Designing a minibinder against a Methylobacteriaceae carrier domain

The target is a carrier domain-containing protein from Methylobacteriaceae.

Target sequence: MELTDADRIEEYIAGFISKELGIPESDVDYDLNFGAFGLSSMSGMKLVGRLEEELQTKIKPSMLFENPTISKLAEAIAARGSTSNAA

Starting binder: PSIEEVKKRLEEIAEGMKKALEKLTGREVDVKAELKDGKLGFKITMRDENGEPLPVVELIDPIDPDIVKVLLKYPKDDLVEYLVLMALAEAAAQ

In silico complex, binder last:
């Protein structure tokens, strides 16, 4: 399954946050603003770098502010993948 | 990448952040790149209308290979945009 599926992207992001904070994935709120998690100052850039490598597509770091929750970010990324030409 | 390469990149980003924050806020802004003691990032000082320094905003993290990779590979303007938004958000939280 391609990583254009928003649900899989959500799970990837939740796993990242779980590891960064040392909390169970079940405690990761998909609708909480990223700023409310207590992540470190540049964790957003780290996440974007990880997503860019995993998805093999350019992701701007500012996308986290435009789409400030796990659900919104994953949906936005998935939508960009569906507008690209078949590869 | 060398320490010198990373420090030079941080300084380039800091200058971009200074210019962007001065434009957005109308304030005098200083941005200092930090790369020491196992940490990297930026210390941002903005000044009020009387020229007095507002509380320093720190965007400082432990050195992490993934963060270094992003700092070196992403276009400077994209990094500046993100870091400026982080700085404004952190300033508002203080």
């Amino acid at each position: 399954m391609e990583l254009t599926d928003a649900d899989r992207i959500e799970e990837y992001i939740a796993g990242f946050i779980s590891k960064e904070l040392g909390i169970p994935e079940s405690d990761v709120d998909y609708d909480l603003n990223f700023g409310a998690f207590g992540l470190s100052s540049m964790s957003g850039m780290k996440l974007v770098g990880r997503l860019e490598e995993e998805l093999q597509t350019k992701i701007k770091p500012s996308m986290l502010f435009e789409n400030p929750t796990i659900s919104k970010l994953a949906e936005a990324i998935a939508a960009r993948g569906s507008t690209s030409n078949a590869a | 990448p060398s320490i010198e390469e990373v420090k030079k990149r941080l300084e380039e980003i800091a200058e971009g952040m200074k210019k962007a924050l001065e434009k957005l806020t109308g304030r005098e802004v200083d941005v200092k790149a930090e790369l020491k003691d196992g940490k990297l990032g930026f210390k941002i000082t903005m000044r009020d209308e009387n020229g007095e320094p507002l509380p320093v905003v720190e965007l400082i993290d432990p050195i992490d290979p993934d963060i270094v990779k992003v700092l070196l590979k992403y276009p400077k303007d994209d990094l500046v945009e993100y870091l400026v938004l982080m700085a404004l958000a952190e300033a508002a939280a203080q």

All structures and binding effects here are model predictions, and experiments might show something different.

In round 1, is changing the binder's isoleucine 60 to threonine, leucine 71 to glutamine and glutamate 81 to proline a gain-of-affinity move? Ile60 grazes target Ser41 and Met42, Leu71 rests on target Met45, and Glu81 lies against target Ser62.

Prediction: No, affinity falls sharply, and the starting design remains the parent. The variant has no reliable bound pose. Proline may disrupt the binder's third helix, and polar glutamine may be a poor partner for methionine.

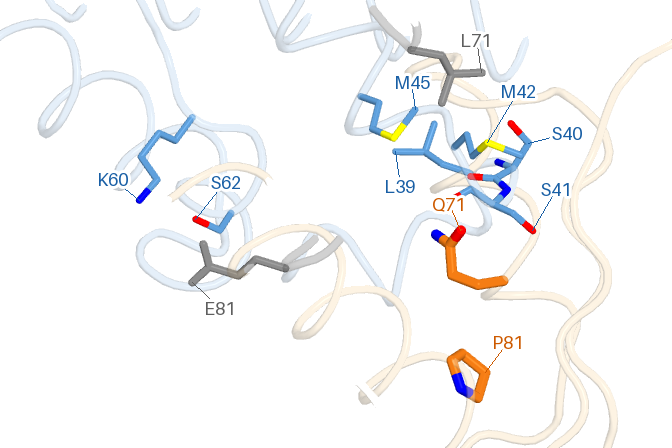
Glutamate 81 to proline and leucine 71 to glutamine, overlaid on the parent's pose near target Met45 and Ser62, with old side chains gray, new ones orange and target residues blue. Only one of the repeated predictions is pictured each time, with dashes for its possible hydrogen bonds; the description keeps to bonds found in a majority of the models.

Does changing aspartate 66 to glutamine, tyrosine 74 to arginine and tyrosine 82 to histidine do anything to binding? Asp66 forms a salt bridge with target Arg50. Tyr74 touches target Val48 and Pro61 and hydrogen-bonds to Glu52 and the Ile59 backbone. Tyr82 covers target Gly44, Met45, Pro61 and Phe65.

Prediction: Yes, it weakens binding greatly, and the model cannot place the binder with confidence. Both tyrosines cover largely nonpolar surface, which probably suits their more polar replacements poorly.

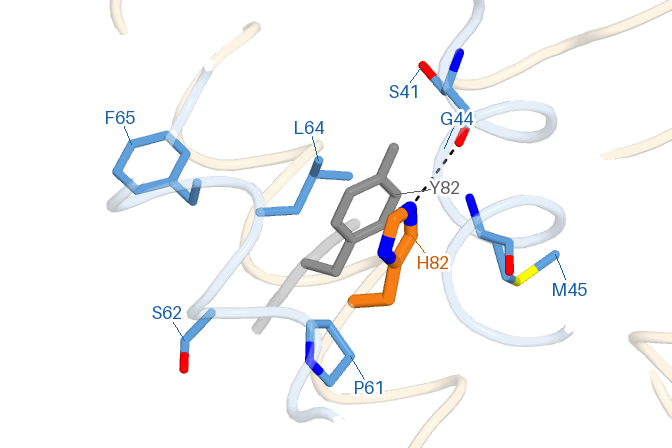
Tyrosine 82 to histidine, with target Gly44, Met45, Pro61 and Phe65.

Any binding benefit from leucine 59 to threonine, aspartate 61 to asparagine and aspartate 78 to phenylalanine? Leu59, on the binder's third strand, touches target Ser41. Asp61, in a loop, hydrogen-bonds to target Ser40 and the backbone of Ser41 and Met42. Asp78 lies against target Lys60.

Prediction: None, the set is a large liability. Thr59 hydrogen-bonds to target Ser41 and Phe78 still meets Lys60. Asn61 bonds to target Ser40 and Ser43 but loses the backbone bonds. Aspartate's charge may suit those backbone amides better, though any of the three changes could be responsible.

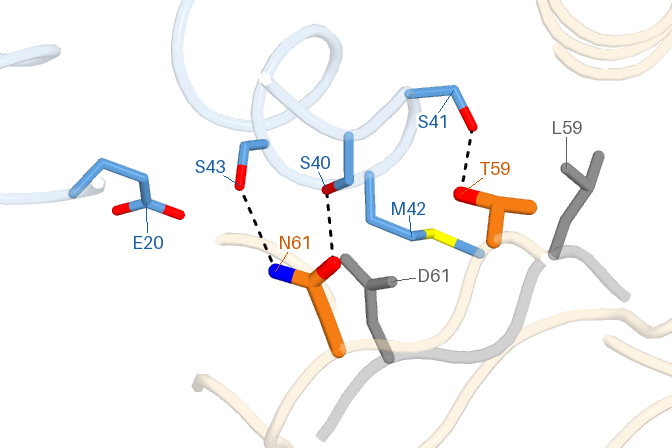
Aspartate 61 to asparagine and leucine 59 to threonine, with target Ser40, Ser41, Met42 and Ser43.

Is aspartate 66 to valine a gain-of-affinity substitution? On the binder's second helix, Asp66 touches target Lys46 and pairs with Arg50.

Prediction: Yes, affinity improves, and this variant becomes the parent. Val66 gives up the salt bridge but nestles against target Lys46, Gly49 and Arg50. Lysine and arginine have long hydrocarbon stems, and covering them may be worth more than an ion pair that competes with water.

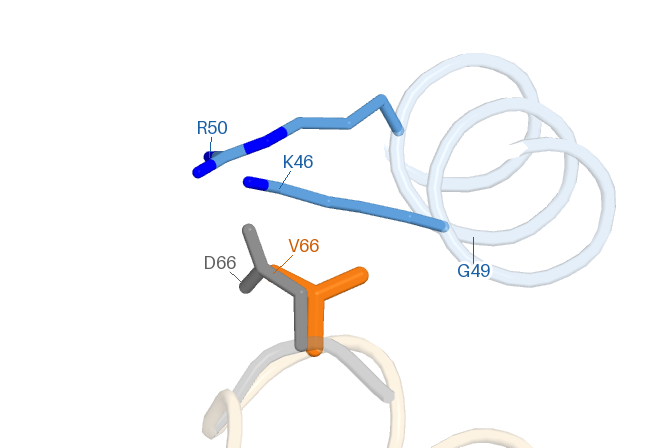
Aspartate 66 to valine, with target Lys46, Gly49 and Arg50.

Does isoleucine 67 to leucine do anything to binding at all? Ile67, on the same helix, contacts target Met42 and Lys46.

Prediction: Not really, it's neutral, so the parent stays. Leu67 keeps target Met42 and trades Lys46 for Met45, while binder Phe42 loses touch with target Met42. Either hydrophobic shape seems to serve.

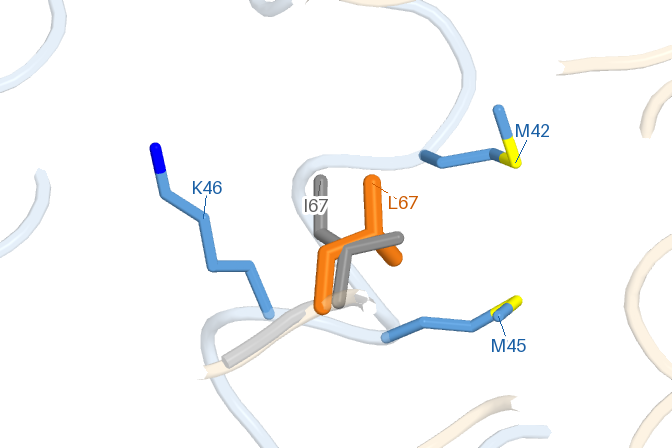
Isoleucine 67 to leucine, with target Met42, Met45 and Lys46.

Any benefit from glutamate 58 to glutamine, isoleucine 60 to tryptophan and glutamate 81 to alanine? The first two only brush target Ser41, while Glu81 hydrogen-bonds to target Ser62.

Prediction: None, binding suffers badly. Gln58 and Trp60 remain peripheral, Ala81 makes no lasting contact, and binder Asp61 loses its hold on target Ser41. Bulky tryptophan may disturb the neighboring loop, or the lost Ser62 contact may matter.

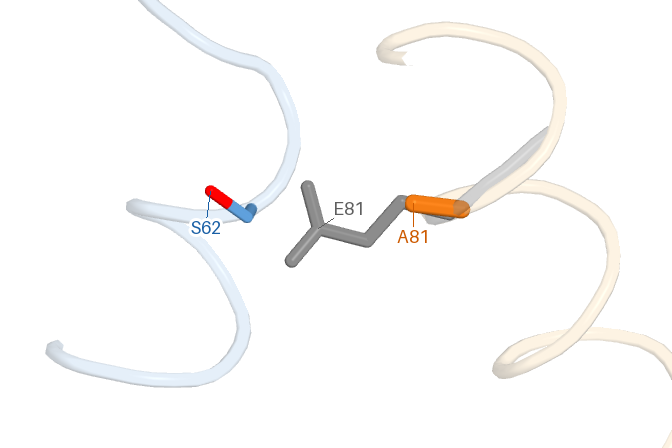
Glutamate 81 to alanine, with target Ser62.

Does affinity rise with phenylalanine 42 to leucine, leucine 59 to tyrosine and tyrosine 74 to glutamate? Binder Phe42 touches target Met42, Leu59 touches target Ser41, and Tyr74 spans target Val48, Glu52 and Pro61.

Prediction: No, it drops steeply. Leu42 keeps its contact and Tyr59 adds target Met42, but binder Asp61 slips off Ser41. Glu74 rests only on target Pro61 and brings a negative charge close to Glu52. Repulsion and lost ring packing plausibly contribute.

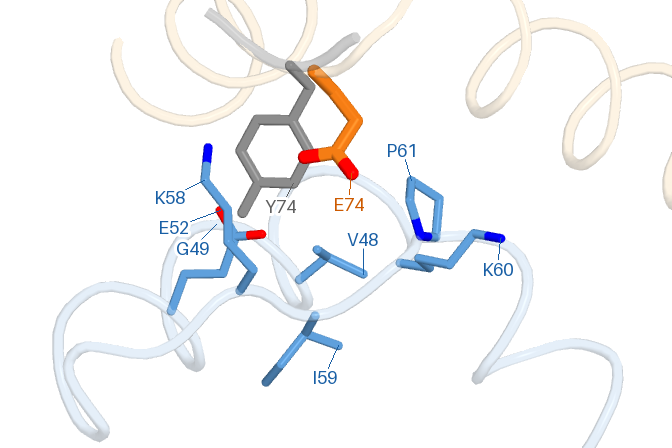
Tyrosine 74 to glutamate, with target Val48, Glu52 and Pro61.

Does binding respond to valine 70 to alanine, aspartate 78 to valine and leucine 85 to glutamate? These binder residues sit against target Met45, Lys60 and Phe65, respectively.

Prediction: Yes, it becomes far weaker, with no dependable pose. Alanine offers less surface to methionine, and glutamate would put a charge against an aromatic ring. Either could hurt, as could removing the acid beside a lysine.

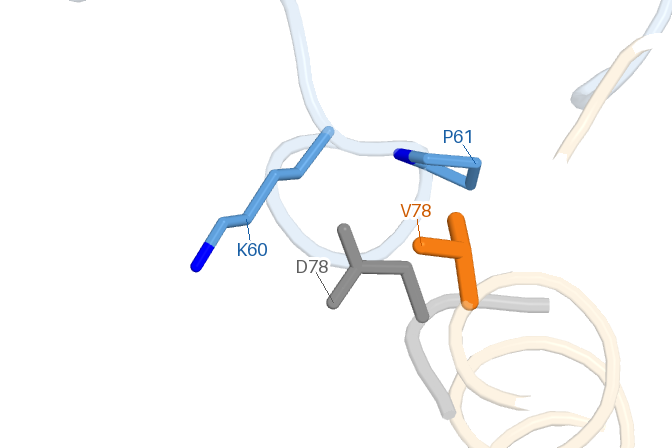
Aspartate 78 to valine, with target Lys60 and Pro61.

Any benefit from leucine 59 to phenylalanine, aspartate 78 to glycine and tyrosine 82 to phenylalanine? Leu59 meets target Ser41, Asp78 meets target Lys60, and Tyr82 lies across target Gly44, Met45, Pro61 and Phe65.

Prediction: None, this is a major liability. The bound arrangement is too uncertain to read contacts from. Flexible glycine could loosen the binder's third helix, but its effect cannot be separated from the others.

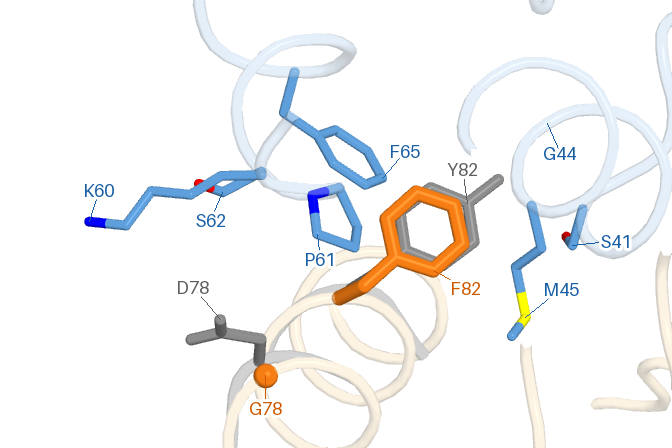
Tyrosine 82 to phenylalanine and aspartate 78 to glycine, with target Met45, Lys60, Pro61 and Phe65.

Is aspartate 61 to lysine a gain-of-affinity substitution? Asp61 hydrogen-bonds to target Ser40 and the backbone of Ser41 and Met42.

Prediction: No, it greatly reduces affinity. Lys61 only leans on target Met42, and binder Glu81 loses its bond to Ser62, although Tyr82 gains one to the Ser41 backbone. The start of a helix, as here on the target, carries a partial positive charge and probably disfavors a long, positive side chain.

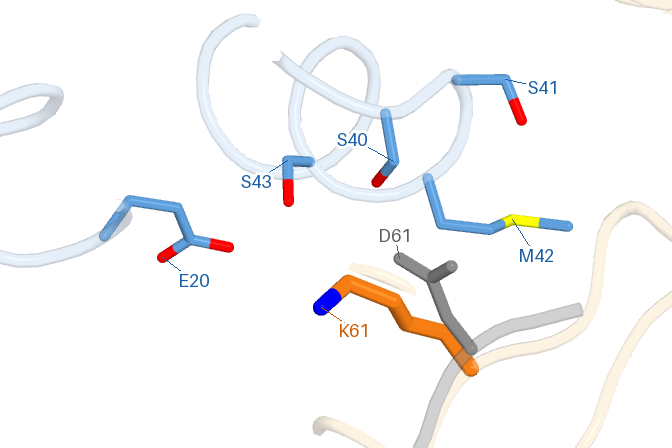
Aspartate 61 to lysine, with target Ser40, Ser41 and Met42.

Does combining aspartate 61 to glutamate, aspartate 78 to glutamine and tyrosine 82 to phenylalanine affect binding? The original residues contact the target's Ser40 to Met42 stretch, Lys60, and the patch around Met45 and Phe65, respectively.

Prediction: Yes, it weakens binding severely. Glu61 keeps bonds to target Ser40 and the Met42 backbone but lets go of Ser41. Gln78 stays on target Lys60, while Phe82 loses Phe65. Preserving the charge at 61 is not enough in this combination.

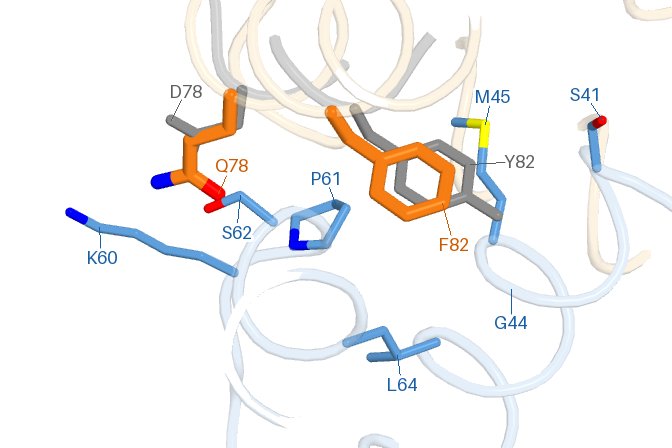
Tyrosine 82 to phenylalanine and aspartate 78 to glutamine, with target Gly44, Met45, Lys60 and Pro61.

Any benefit from isoleucine 60 to threonine alone? Ile60 only skims target Ser41.

Prediction: No benefit, no harm, and the parent stays. Thr60 is just as peripheral, though binder Asp61 packs less against target Ser41. This suggests that round 1's loss came from the changes at 71 or 81.

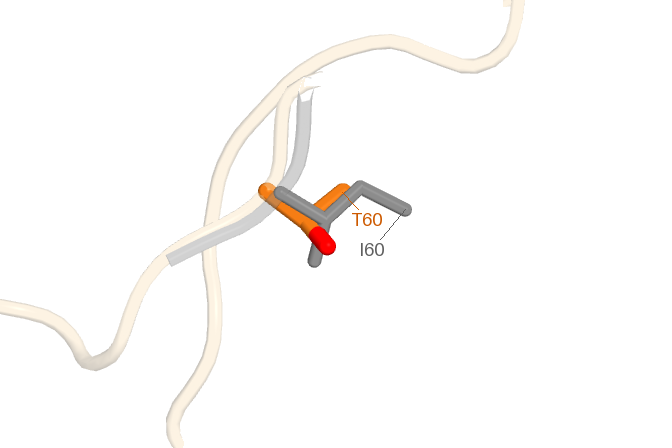
Isoleucine 60 to threonine, with no target residue near enough to draw.

Is there an affinity gain from aspartate 61 to glycine, tyrosine 74 to phenylalanine and methionine 86 to alanine? Asp61 grips the target's Ser40 to Met42 stretch, Tyr74 hydrogen-bonds to target Glu52, and Met86 touches target Ser41 and Phe65.

Prediction: Yes, affinity improves, and all three pass into the new parent. Gly61 hardly reaches the target, Phe74 keeps target Val48, Glu52 and Pro61 without the hydrogen bond, and Ala86 retains Phe65. Binder Tyr82 now packs against target Ser41 and bonds to its backbone, while binder Leu59, Lys69 and Leu83 lose contacts.

Smaller side chains may let the surfaces settle together differently, but no single substitution can take the credit. The Tyr82 bond is not a full explanation, since it also appears with Lys61. Asp61's bonds are evidently dispensable in this setting.

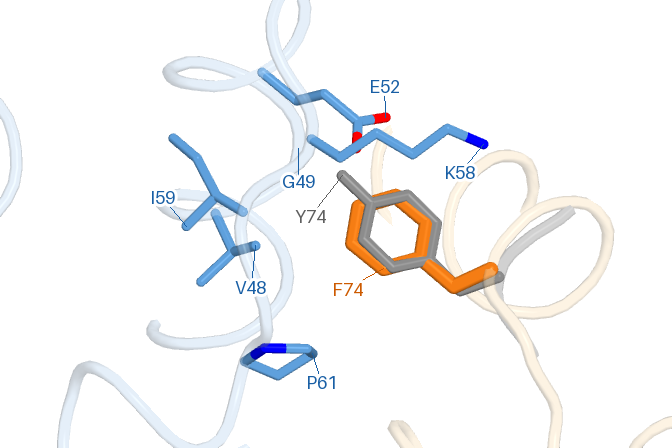
Tyrosine 74 to phenylalanine, with target Val48, Glu52 and Pro61.

Does tyrosine 82 to isoleucine do anything to binding? Tyr82 bonds to the target's Ser41 backbone and covers Met45, Pro61 and Phe65.

Prediction: Yes, it weakens it greatly. Ile82 reaches only target Pro61 and Phe65, and binder Asp78, Glu81 and Ala86 lose packing too. Hydrophobicity alone seems insufficient where tyrosine's long, flat ring spans the site.

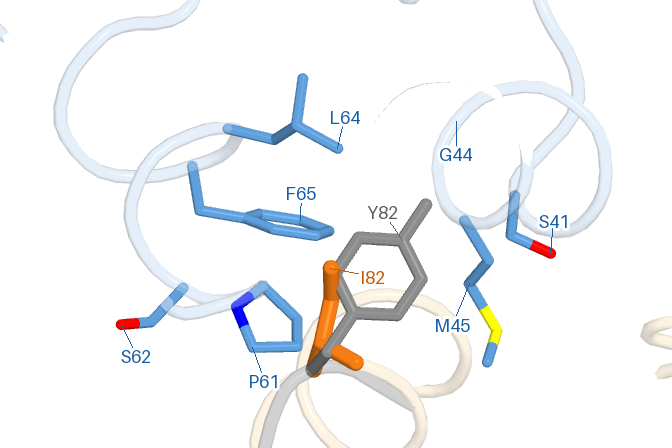
Tyrosine 82 to isoleucine, with target Ser41, Met45, Pro61 and Phe65.

Any benefit from leucine 71 to isoleucine? Leu71, on the second helix, rests on target Met45.

Prediction: Neither benefit nor harm, so Leu71 stays. Ile71 makes the same contact, and the flexible methionine probably accommodates either isomer.

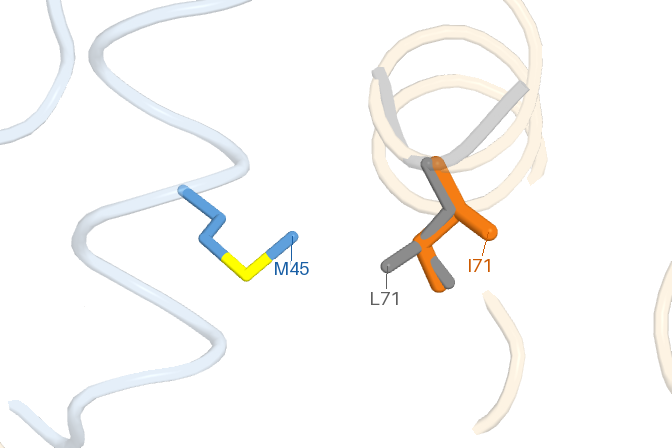
Leucine 71 to isoleucine, with target Met45.

Does affinity increase with leucine 59 to glycine, tyrosine 82 to phenylalanine and alanine 86 to serine? Leu59 now only grazes target Ser41 and Met42, Tyr82 bonds to the Ser41 backbone, and Ala86 touches target Phe65.

Prediction: No, it decreases. Gly59 remains marginal and Ser86 scarcely meets target Phe65. Phe82 packs broadly, adding target Gly44 and Leu64, but has no hydroxyl for the backbone bond. That loss may contribute, as may placing glycine in a strand.

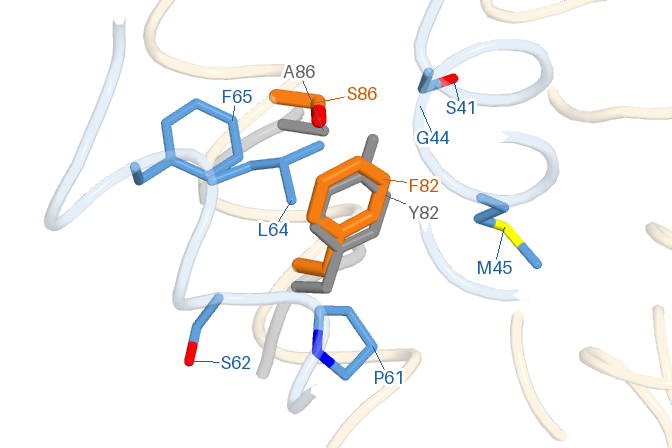
Tyrosine 82 to phenylalanine and alanine 86 to serine, with target Ser41, Met45, Leu64 and Phe65.

Does glutamate 81 to histidine change binding at all? Glu81 hydrogen-bonds to target Ser62 but sits near the similarly charged Glu66.

Prediction: Not really, and the parent is kept. His81 touches target Ser62 without the bond. Relief from repulsion may offset that loss.

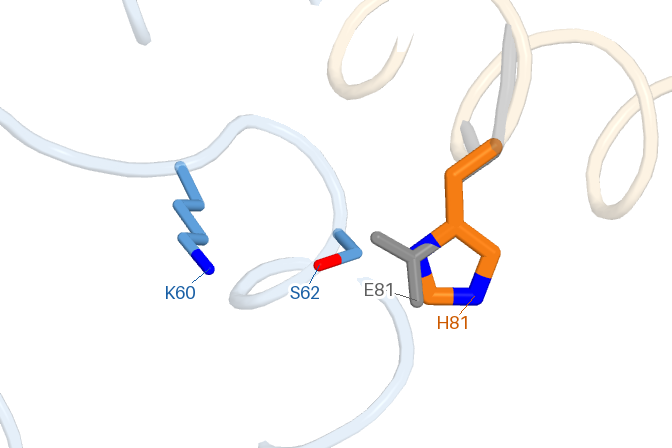
Glutamate 81 to histidine, with target Lys60 and Ser62.

Any benefit from valine 70 to tyrosine? Val70, on the second helix, contacts target Met45.

Prediction: No benefit, no harm, so Val70 stays. Tyr70 extends to target Lys46 and hydrogen-bonds to Glu53 and the Gly49 backbone. Meanwhile binder Asp64 loses packing on Lys46, and Val66 on Gly49. The larger ring may partly displace its neighbors' contacts.

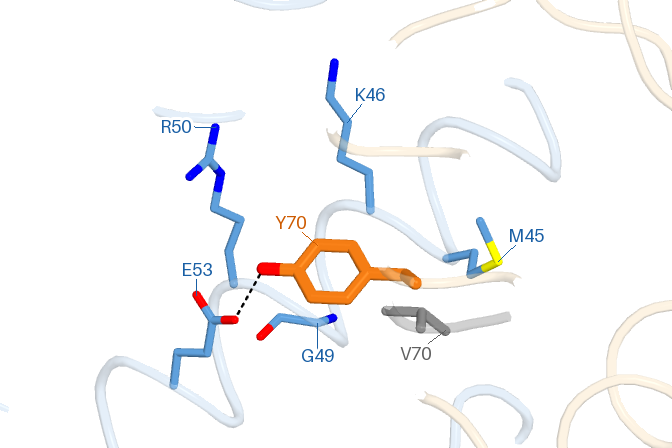
Valine 70 to tyrosine, with target Met45, Lys46, Gly49 and Glu53.

The best design overall comes from round 13 and carries aspartate 61 to glycine, aspartate 66 to valine, tyrosine 74 to phenylalanine and methionine 86 to alanine. It is predicted to bind far better than the start, with a confidently modelled interface.

Final binder: PSIEEVKKRLEEIAEGMKKALEKLTGREVDVKAELKDGKLGFKITMRDENGEPLPVVELIGPIDPVIVKVLLKFPKDDLVEYLVLAALAEAAAQ

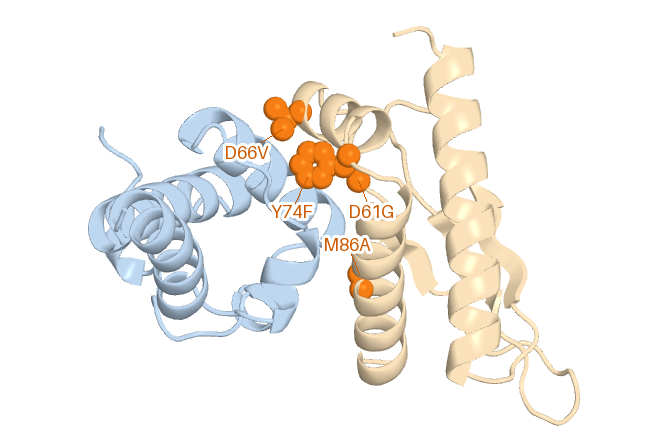
The final complex, with the target pale blue, the binder pale orange and side chains that differ from the start as orange spheres.

The predictions favor a binder that covers the target's Met42, Met45, Val48, Pro61 and Phe65 with nonpolar side chains. Tyrosine at binder position 82 has the strongest support, with its ring across the patch and its hydroxyl on the target's Ser41 backbone. Uncharged rings suit 74, and valine beats aspartate at 66, against target Lys46 and Arg50. Leucine or isoleucine serves at 67 and 71, and valine is enough at 70. Binder Phe42 and Leu85 complete the packing, while Asp64, Asp78 and Glu81 meet target Lys46, Lys60 and Ser62.

Small residues at 61 and 86 are favored as a set with Phe74. The clearest things to avoid are lysine at 61 and isoleucine at 82. Charge at 74 or 85, proline at 81 and replacing Asp78 also warrant caution, though these appear only in combinations with large predicted losses.